Side-chain replacements in a nanobody against a grass diphosphoinositol-polyphosphate diphosphatase

Target, diphosphoinositol-polyphosphate diphosphatase from Poaceae: MKLEVMPKQRVLEAEQREEAMEMSGLELWKHEKPPRICPLPPPLPAAAACDESALVPPLNFAMVDEGIFRSGFPETTNFRFLKSLNLRSIVYLCPEPYPETNMEFLEKNGIRLHQFGIEGRKEPFVTIPDEKIREALKVVLDPRNQPLLIHCKRGKHRTGCLVGCLRKLQKWCLSSVFDEYHRFAAAKARITDQRFMELFDVSSLNHLTASHC

Starting nanobody, numbered sequentially along its chain: EVQLVESGGGLVQPGGSLRLSCAASRFTENILMMYWVRQAPGKGLEWVSEIWAKGRFIKYPDSVKGRFTISRDNAKNTLYLQMNSLRPEDTAVYYCAALAYGSTGGIITGVKIYRGQGTLVTVSS

Folding the sequences together gives this model.
Amino acid sequence: MKLEVMPKQRVLEAEQREEAMEMSGLELWKHEKPPRICPLPPPLPAAAACDESALVPPLNFAMVDEGIFRSGFPETTNFRFLKSLNLRSIVYLCPEPYPETNMEFLEKNGIRLHQFGIEGRKEPFVTIPDEKIREALKVVLDPRNQPLLIHCKRGKHRTGCLVGCLRKLQKWCLSSVFDEYHRFAAAKARITDQRFMELFDVSSLNHLTASHC
Amino acid sequence: EVQLVESGGGLVQPGGSLRLSCAASRFTENILMMYWVRQAPGKGLEWVSEIWAKGRFIKYPDSVKGRFTISRDNAKNTLYLQMNSLRPEDTAVYYCAALAYGSTGGIITGVKIYRGQGTLVTVSS
Repeated sequence: MKLEVMPKQRVLEAEQREEAMEMSGLELWKHEKPPRICPLPPPLPAAAACDESALVPPLNFAMVDEGIFRSGFPETTNFRFLKSLNLRSIVYLCPEPYPETNMEFLEKNGIRLHQFGIEGRKEPFVTIPDEKIREALKVVLDPRNQPLLIHCKRGKHRTGCLVGCLRKLQKWCLSSVFDEYHRFAAAKARITDQRFMELFDVSSLNHLTASHC
Repeated sequence: EVQLVESGGGLVQPGGSLRLSCAASRFTENILMMYWVRQAPGKGLEWVSEIWAKGRFIKYPDSVKGRFTISRDNAKNTLYLQMNSLRPEDTAVYYCAALAYGSTGGIITGVKIYRGQGTLVTVSS
């Protein structure tokens, strides 16, 4: 599997004049039998391609839907990759202030931060506020905020709960919702998260999915 | 691996039109988005347009907005760039590119950009 390349996707080096030379006479060589004008110029600048090959996704990065992504906490090594996604928004689920280096990256790239802080507690002290999940879903489902990235610390529990409630709103059966949750939480899966998703009432949000699909 | 082959370049007078095509093949990876970049003589690469895999997000820089249209035909695995109202400053080698990824258990483990060899567009009177 050959993955990663250019984050500044729109900067590639190139050569010119292959087909134009075949279609037009250039003043300098119209009296020669020119070598066959190569359809392609001299070798592509491998340096630019190598520069793009350092695209590293954040921990547990995945696509939820087209324009909706999930992950753990992005670090500076991930910023080139995230820039390549042309994100409009980040939905941040931790209660701590967003770090200065991450905030600088957002500001430089015009990315809006929507913070819905949920305490990262261990069982049995886990409490997931219904209303924060509801407000976060309103942001996630508004196409004007997309493309967006949902993240918490490791992209497992808080992110998993939000995505699971999104899937419930999308009418997924609970077994499929739990299967997706377990793919990211794995050995760290929590019964309290699954119960939260099972009991989460989507009825007040159903109008938001009429245009989704 | 993704192989990209551009075509449709040529010589055109100012105000004219061209349609570029990019055929994609040899898929061993998923494609997140595709795009066009160009390089004018003696200049760096410039982003021209992009389109996501299902065509939901399409973007253009101001320099070509309203004149260029990106589209794709997923059944034929082909990306298109319709260029209208061409100007001499649009003269460049145009490259098709794809942002590809692989995944393990739904988690994306790497990202790569593939680029074609380019096709020359010359706009001159």

However plausible they seem, all structures and binding effects here are computed predictions, not measurements.

1. Q: Is I107Y, in the binder's CDR3, predicted to be favourable or unfavourable for binding?
A: Strongly unfavourable. Ile107 rests against target Asn60 and Phe184, whereas the tyrosine mutant cannot be placed reliably on the target. The ring is probably too large for this site. The starting design remains the template, the best design so far.

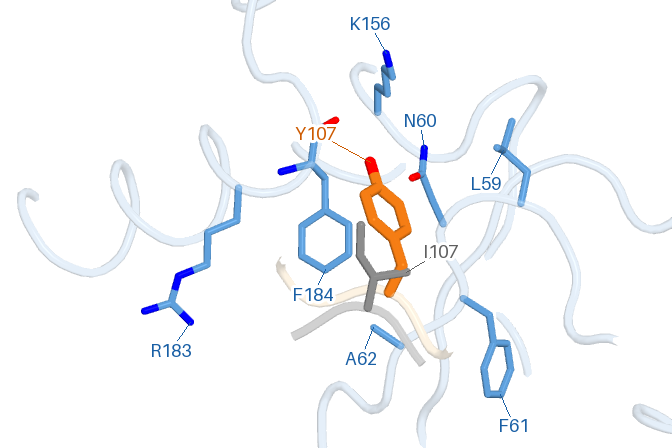
I107Y overlaid on the earlier pose near target Asn60, Phe61 and Phe184, with the old side chain gray, the new one orange and target residues blue. Throughout, dashed lines are the polar contacts of just the one model drawn; the description keeps to bonds found in a majority of the models.

2. Q: Does M33K, in CDR1, leave predicted binding intact?
A: Yes, and it improves it. Met33 only grazes target Ser84, but Lys33 hydrogen-bonds to that residue's backbone. The pose shifts, and binder Trp47 and Arg115 lose contact with target Arg10 and Leu44, respectively. The new bond seems to outweigh these losses, and this mutant becomes the template.

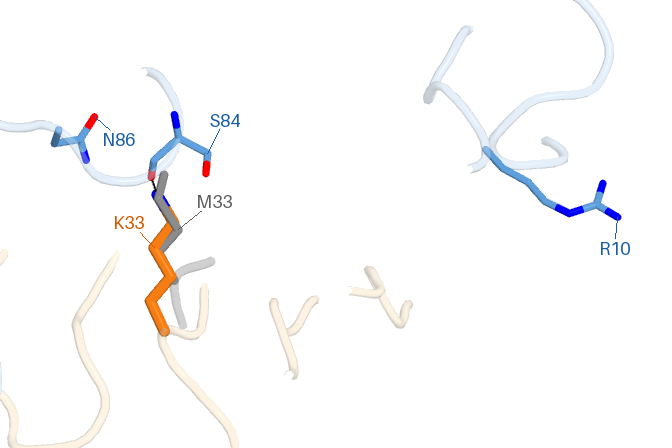
M33K beside target Arg10, Ser84 and Asn86.

3. Q: Is G105Q, in CDR3, expected to make this nanobody a better binder?
A: No, it is about the same. The pose shifts, but Gln105 merely brushes target Arg183, as glycine does. The flexible polar side chain finds no firm partner, and the template stays.

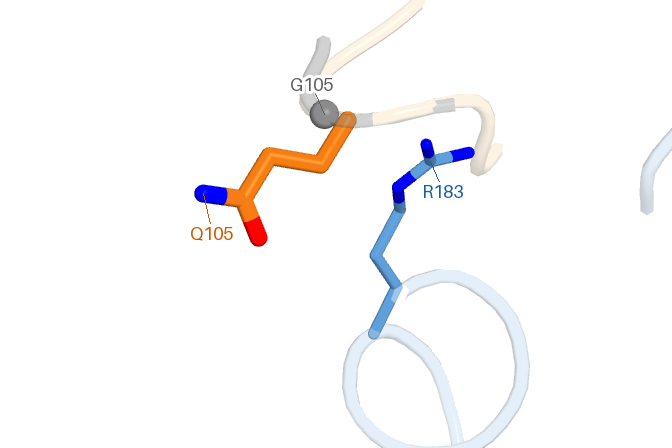
G105Q beside target Arg183.

4. Q: Assume G105A is introduced instead. Is binding predicted to drop?
A: No, it is predicted to stay level. Ala105 makes closer contact with target Arg183 than glycine does. In the shifted pose, binder Leu45 also meets target Pro45, while binder Tyr95 and Arg115 meet target Leu44. These added contacts bring no clear benefit, so Gly105 is kept.

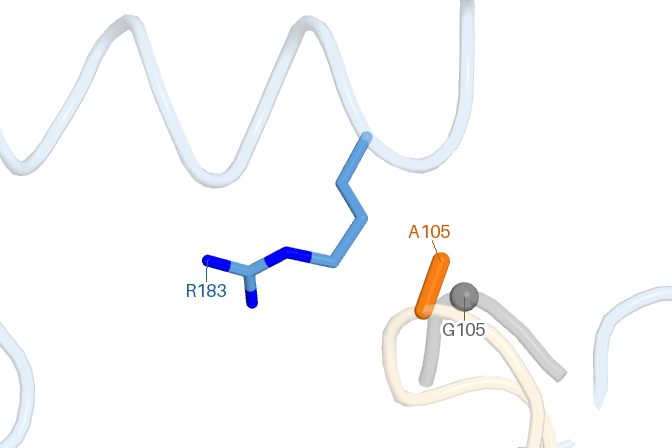
G105A beside target Arg183, with the old binder overlaid on the new pose.

5. Q: Does the CDR3 mutant I107V outperform the template in modelled binding?
A: No, they perform alike. Although the pose differs, valine keeps isoleucine's contacts with target Asn60 and Phe184. A branched hydrophobic side chain one carbon smaller apparently suffices. The template retains Ile107.

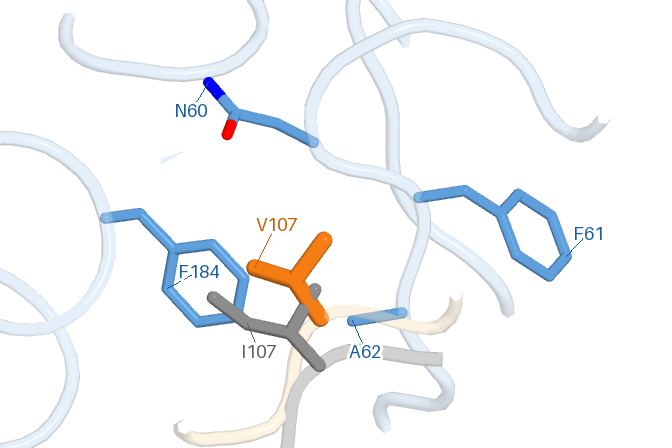
I107V among target Asn60, Phe61, Ala62 and Phe184.

6. Q: Is K54Q, in CDR2, favourable or unfavourable for predicted binding?
A: Neither; it looks neutral. The pose changes, yet both residues lie against target Glu66 and hydrogen-bond to it through their own backbone. That bond needs no particular side chain, which may explain why the positive charge is dispensable. Lys54 stays.

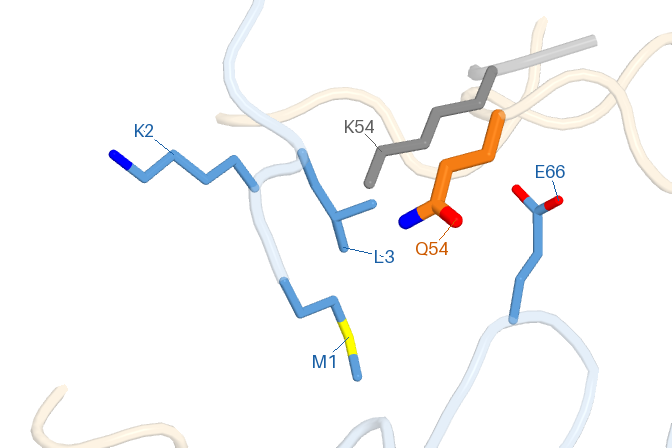
K54Q near target Met1, Lys2, Leu3 and Glu66, with the old binder overlaid on the new pose.

7. Q: Is T109P, in CDR3, expected to leave binding intact?
A: No, it is expected to impair it severely. Thr109 skims target Met6 and Pro7, while Pro109, in a different pose, presses against target Pro57, Leu59 and Phe61. Proline restricts the backbone and may strain the loop next to binder Ile108, which pairs with the backbone of target Phe61. The replacement is dropped.

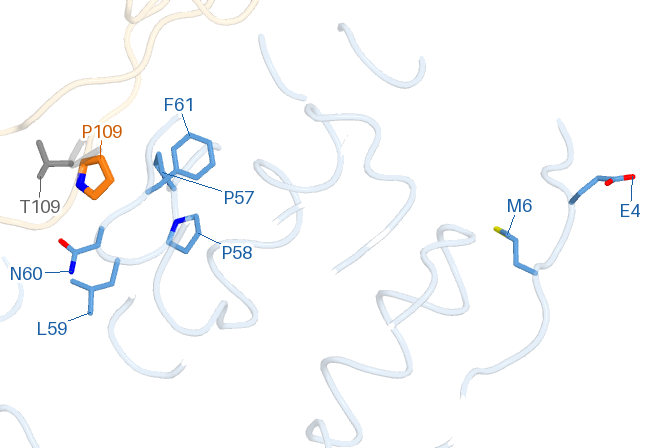
T109P with target Met6, Pro57, Leu59 and Phe61.

8. Q: Does G105I, in CDR3, make this a better binder in the predictions?
A: No, a worse one. The pose shifts, and isoleucine leans on target Arg183, which glycine scarcely reaches. Alanine makes that contact harmlessly and the long glutamine is also tolerated, so the likely problem is branching close to the backbone. The template keeps Gly105.

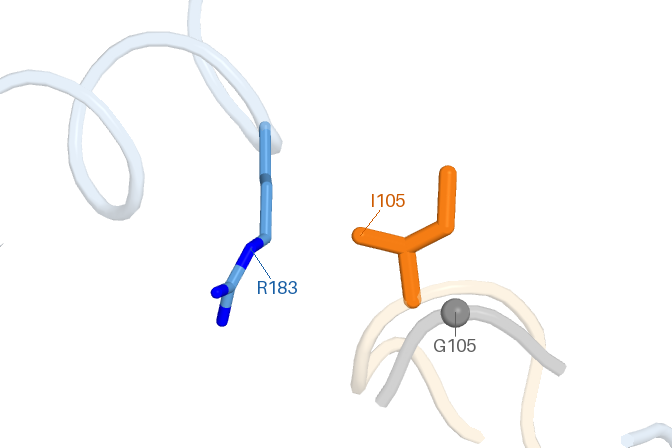
G105I beside target Arg183.

9. Q: Assume W52R is introduced in CDR2. Is binding predicted to drop?
A: Yes, sharply. Trp52 lies across target Glu66, Phe69, Leu85 and Pro147, but Arg52, in a changed pose, keeps only Glu66. A positive charge near that glutamate seems a poor substitute for a ring covering the mostly hydrophobic patch. The template is unchanged.

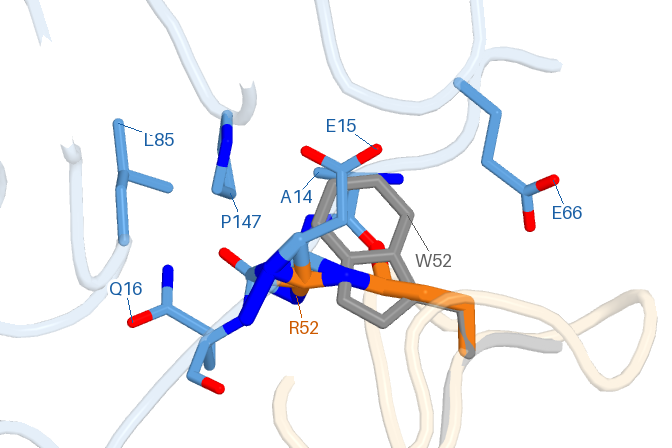
W52R near target Glu66, Leu85 and Pro147, with the old binder overlaid on the new pose.

10. Q: Is the CDR1 mutant K33V predicted to outperform the template at binding?
A: No, it underperforms. The pose changes, and valine loses lysine's hydrogen bond to the backbone of target Ser84 without finding a lasting contact of its own. Together with the methionine result, this suggests that the position benefits from a long side chain ending in a hydrogen-bond donor. Lys33 stays.

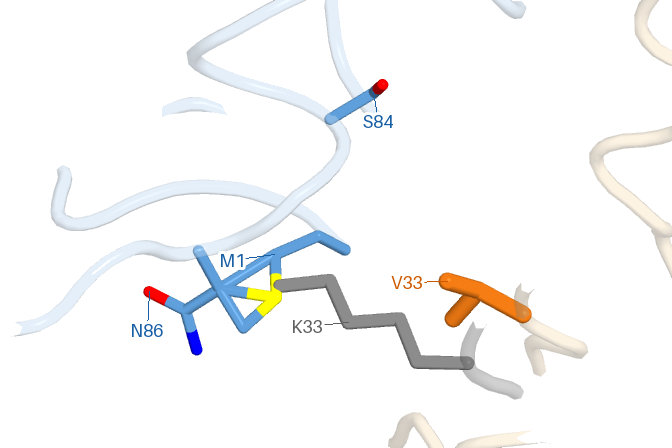
K33V near target Met1, Ser84 and Asn86.

11. Q: State whether I107T, in CDR3, is favourable or unfavourable for computed binding.
A: Very unfavourable. Threonine still touches target Asn60 and Phe184 in a shifted pose, so the contacts alone do not explain the loss. Valine has nearly the same shape and is tolerated, which points to the cost of burying a hydroxyl beside the target's phenyl ring. Ile107 is retained.

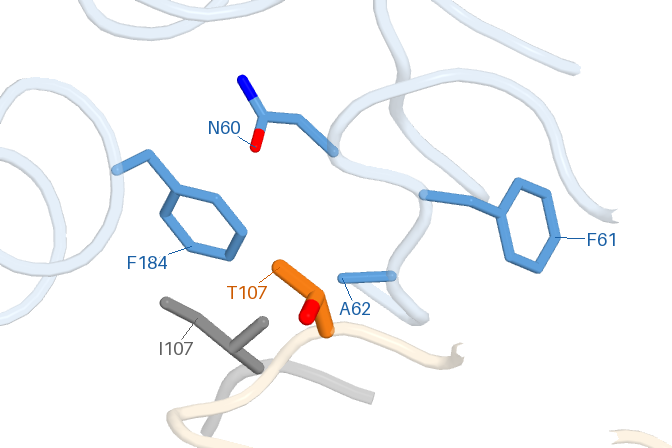
I107T among target Asn60, Phe61, Ala62 and Phe184.

12. Q: Does V111W, in CDR3, leave modelled binding intact?
A: No, it impairs it greatly. Val111 nestles against target Leu55 and Phe81. Tryptophan keeps both and reaches target Leu85, but the pose shifts and binder Trp52 loses its own contact with that leucine. The bulky ring probably crowds the interface, and it is not carried forward.

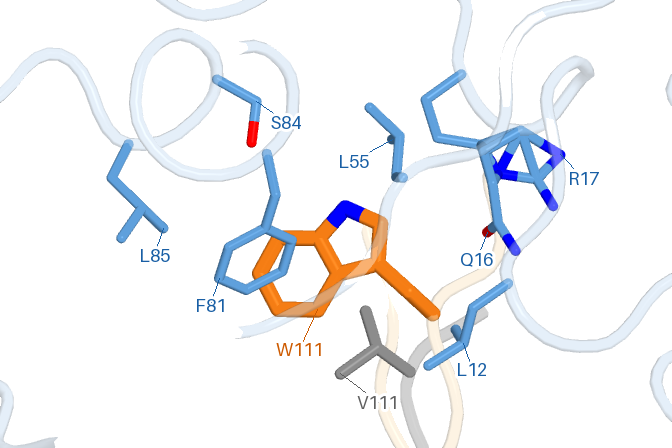
V111W with target Leu55, Phe81, Ser84 and Leu85.

13. Q: Is G110T, in CDR3, predicted to make this nanobody a better binder?
A: Yes, it is. Gly110 makes only glancing contact with target Met6, and Thr110, in a different pose, has no consistent target partner, so direct contacts do not account for the gain. Threonine may restrict the loop to a more suitable shape. This mutant becomes the template, with Lys33 carried along.

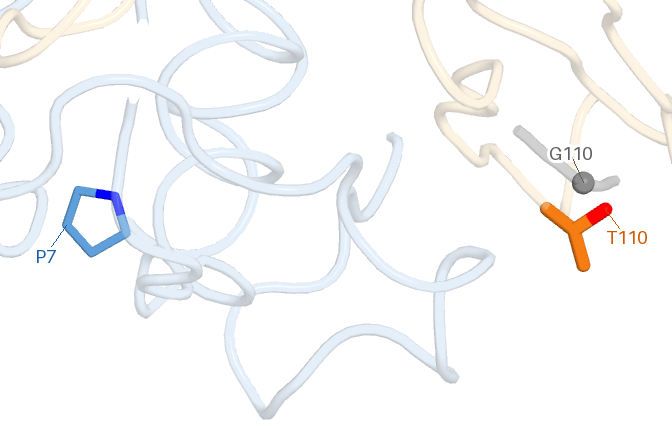
G110T near target Pro7.

14. Q: Suppose W52Y is introduced in CDR2. Is binding predicted to drop?
A: No, it is predicted to rise. In a changed pose, tyrosine preserves tryptophan's contacts with target Glu66, Phe69 and Pro147, and trades packing against target Leu85 for a hydrogen bond to its backbone. Unlike arginine, it keeps an aromatic face on the patch, and its hydroxyl probably adds an anchor. Tyr52 joins the template.

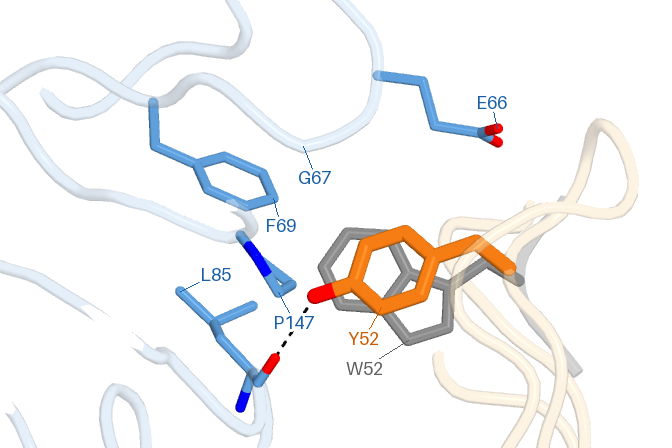
W52Y among target Glu66, Gly67, Phe69, Leu85 and Pro147.

15. Q: Does the CDR3 mutant I113L outperform the template in predicted binding?
A: No, they perform alike. Ile113 contacts target Leu55, whereas Leu113 meets target Trp29 in a shifted pose. Binder Tyr35 also gains a hydrogen bond to the backbone of target Ser84. The rearrangement appears to be an even trade, and Ile113 stays.

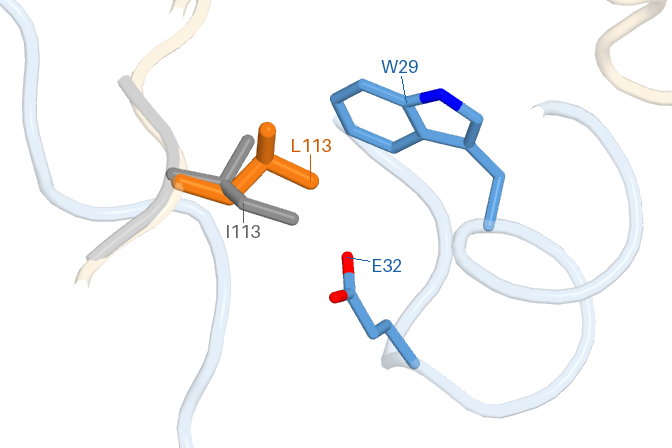
I113L near target Trp29 and Glu32, with the old binder overlaid on the new pose.

The best design overall carries M33K, G110T and W52Y. Its interface is modelled with confidence, and it is predicted to bind far better than the starting nanobody.

Final sequence: EVQLVESGGGLVQPGGSLRLSCAASRFTENILKMYWVRQAPGKGLEWVSEIYAKGRFIKYPDSVKGRFTISRDNAKNTLYLQMNSLRPEDTAVYYCAALAYGSTGGIITTVKIYRGQGTLVTVSS

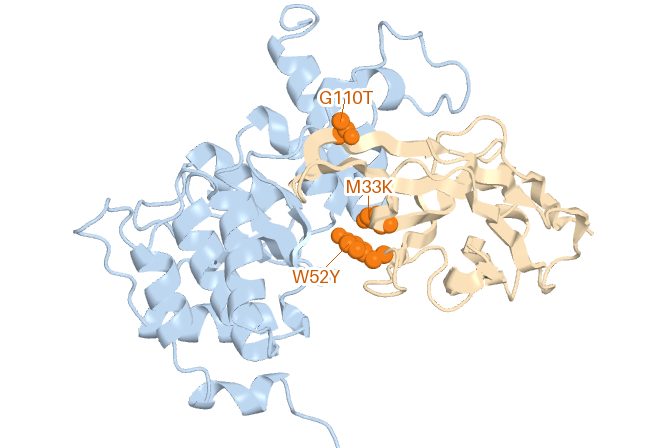
The whole final complex, with the target pale blue, the binder pale orange and the side chains changed by M33K, W52Y and G110T as orange spheres.

Against this target, the predictions favour well-fitted hydrophobic contacts supported by hydrogen bonds to the target's backbone. Binder position 52 prefers an aromatic ring against target Phe69 and Pro147, and tyrosine, which also bonds to target Leu85, is the best of those tried. Position 33 prefers lysine, which reaches the backbone of target Ser84. In CDR3, isoleucine or valine at 107 suits target Asn60 and Phe184, a compact valine at 111 suits target Phe81, and threonine beats glycine at 110, perhaps through loop shape.

The modelled interface also rests on contacts that no replacement tests directly: binder Ile108 pairs with the backbone of target Phe61, binder Arg56 and Phe57 engage target Glu66 and Gln146, and binder Glu50 and Lys59 hydrogen-bond to target Asn86. Elsewhere the binder has some latitude, accepting glutamine at 54, alanine or glutamine at 105, and leucine at 113.

The predictions disfavour large rings at binder positions 107 and 111, threonine at 107, arginine at 52, valine at 33, isoleucine at 105 and proline at 109. Several of these touch more of the target and still fare worse, so the size, polarity and backbone fit of a residue appear to matter more than added contact.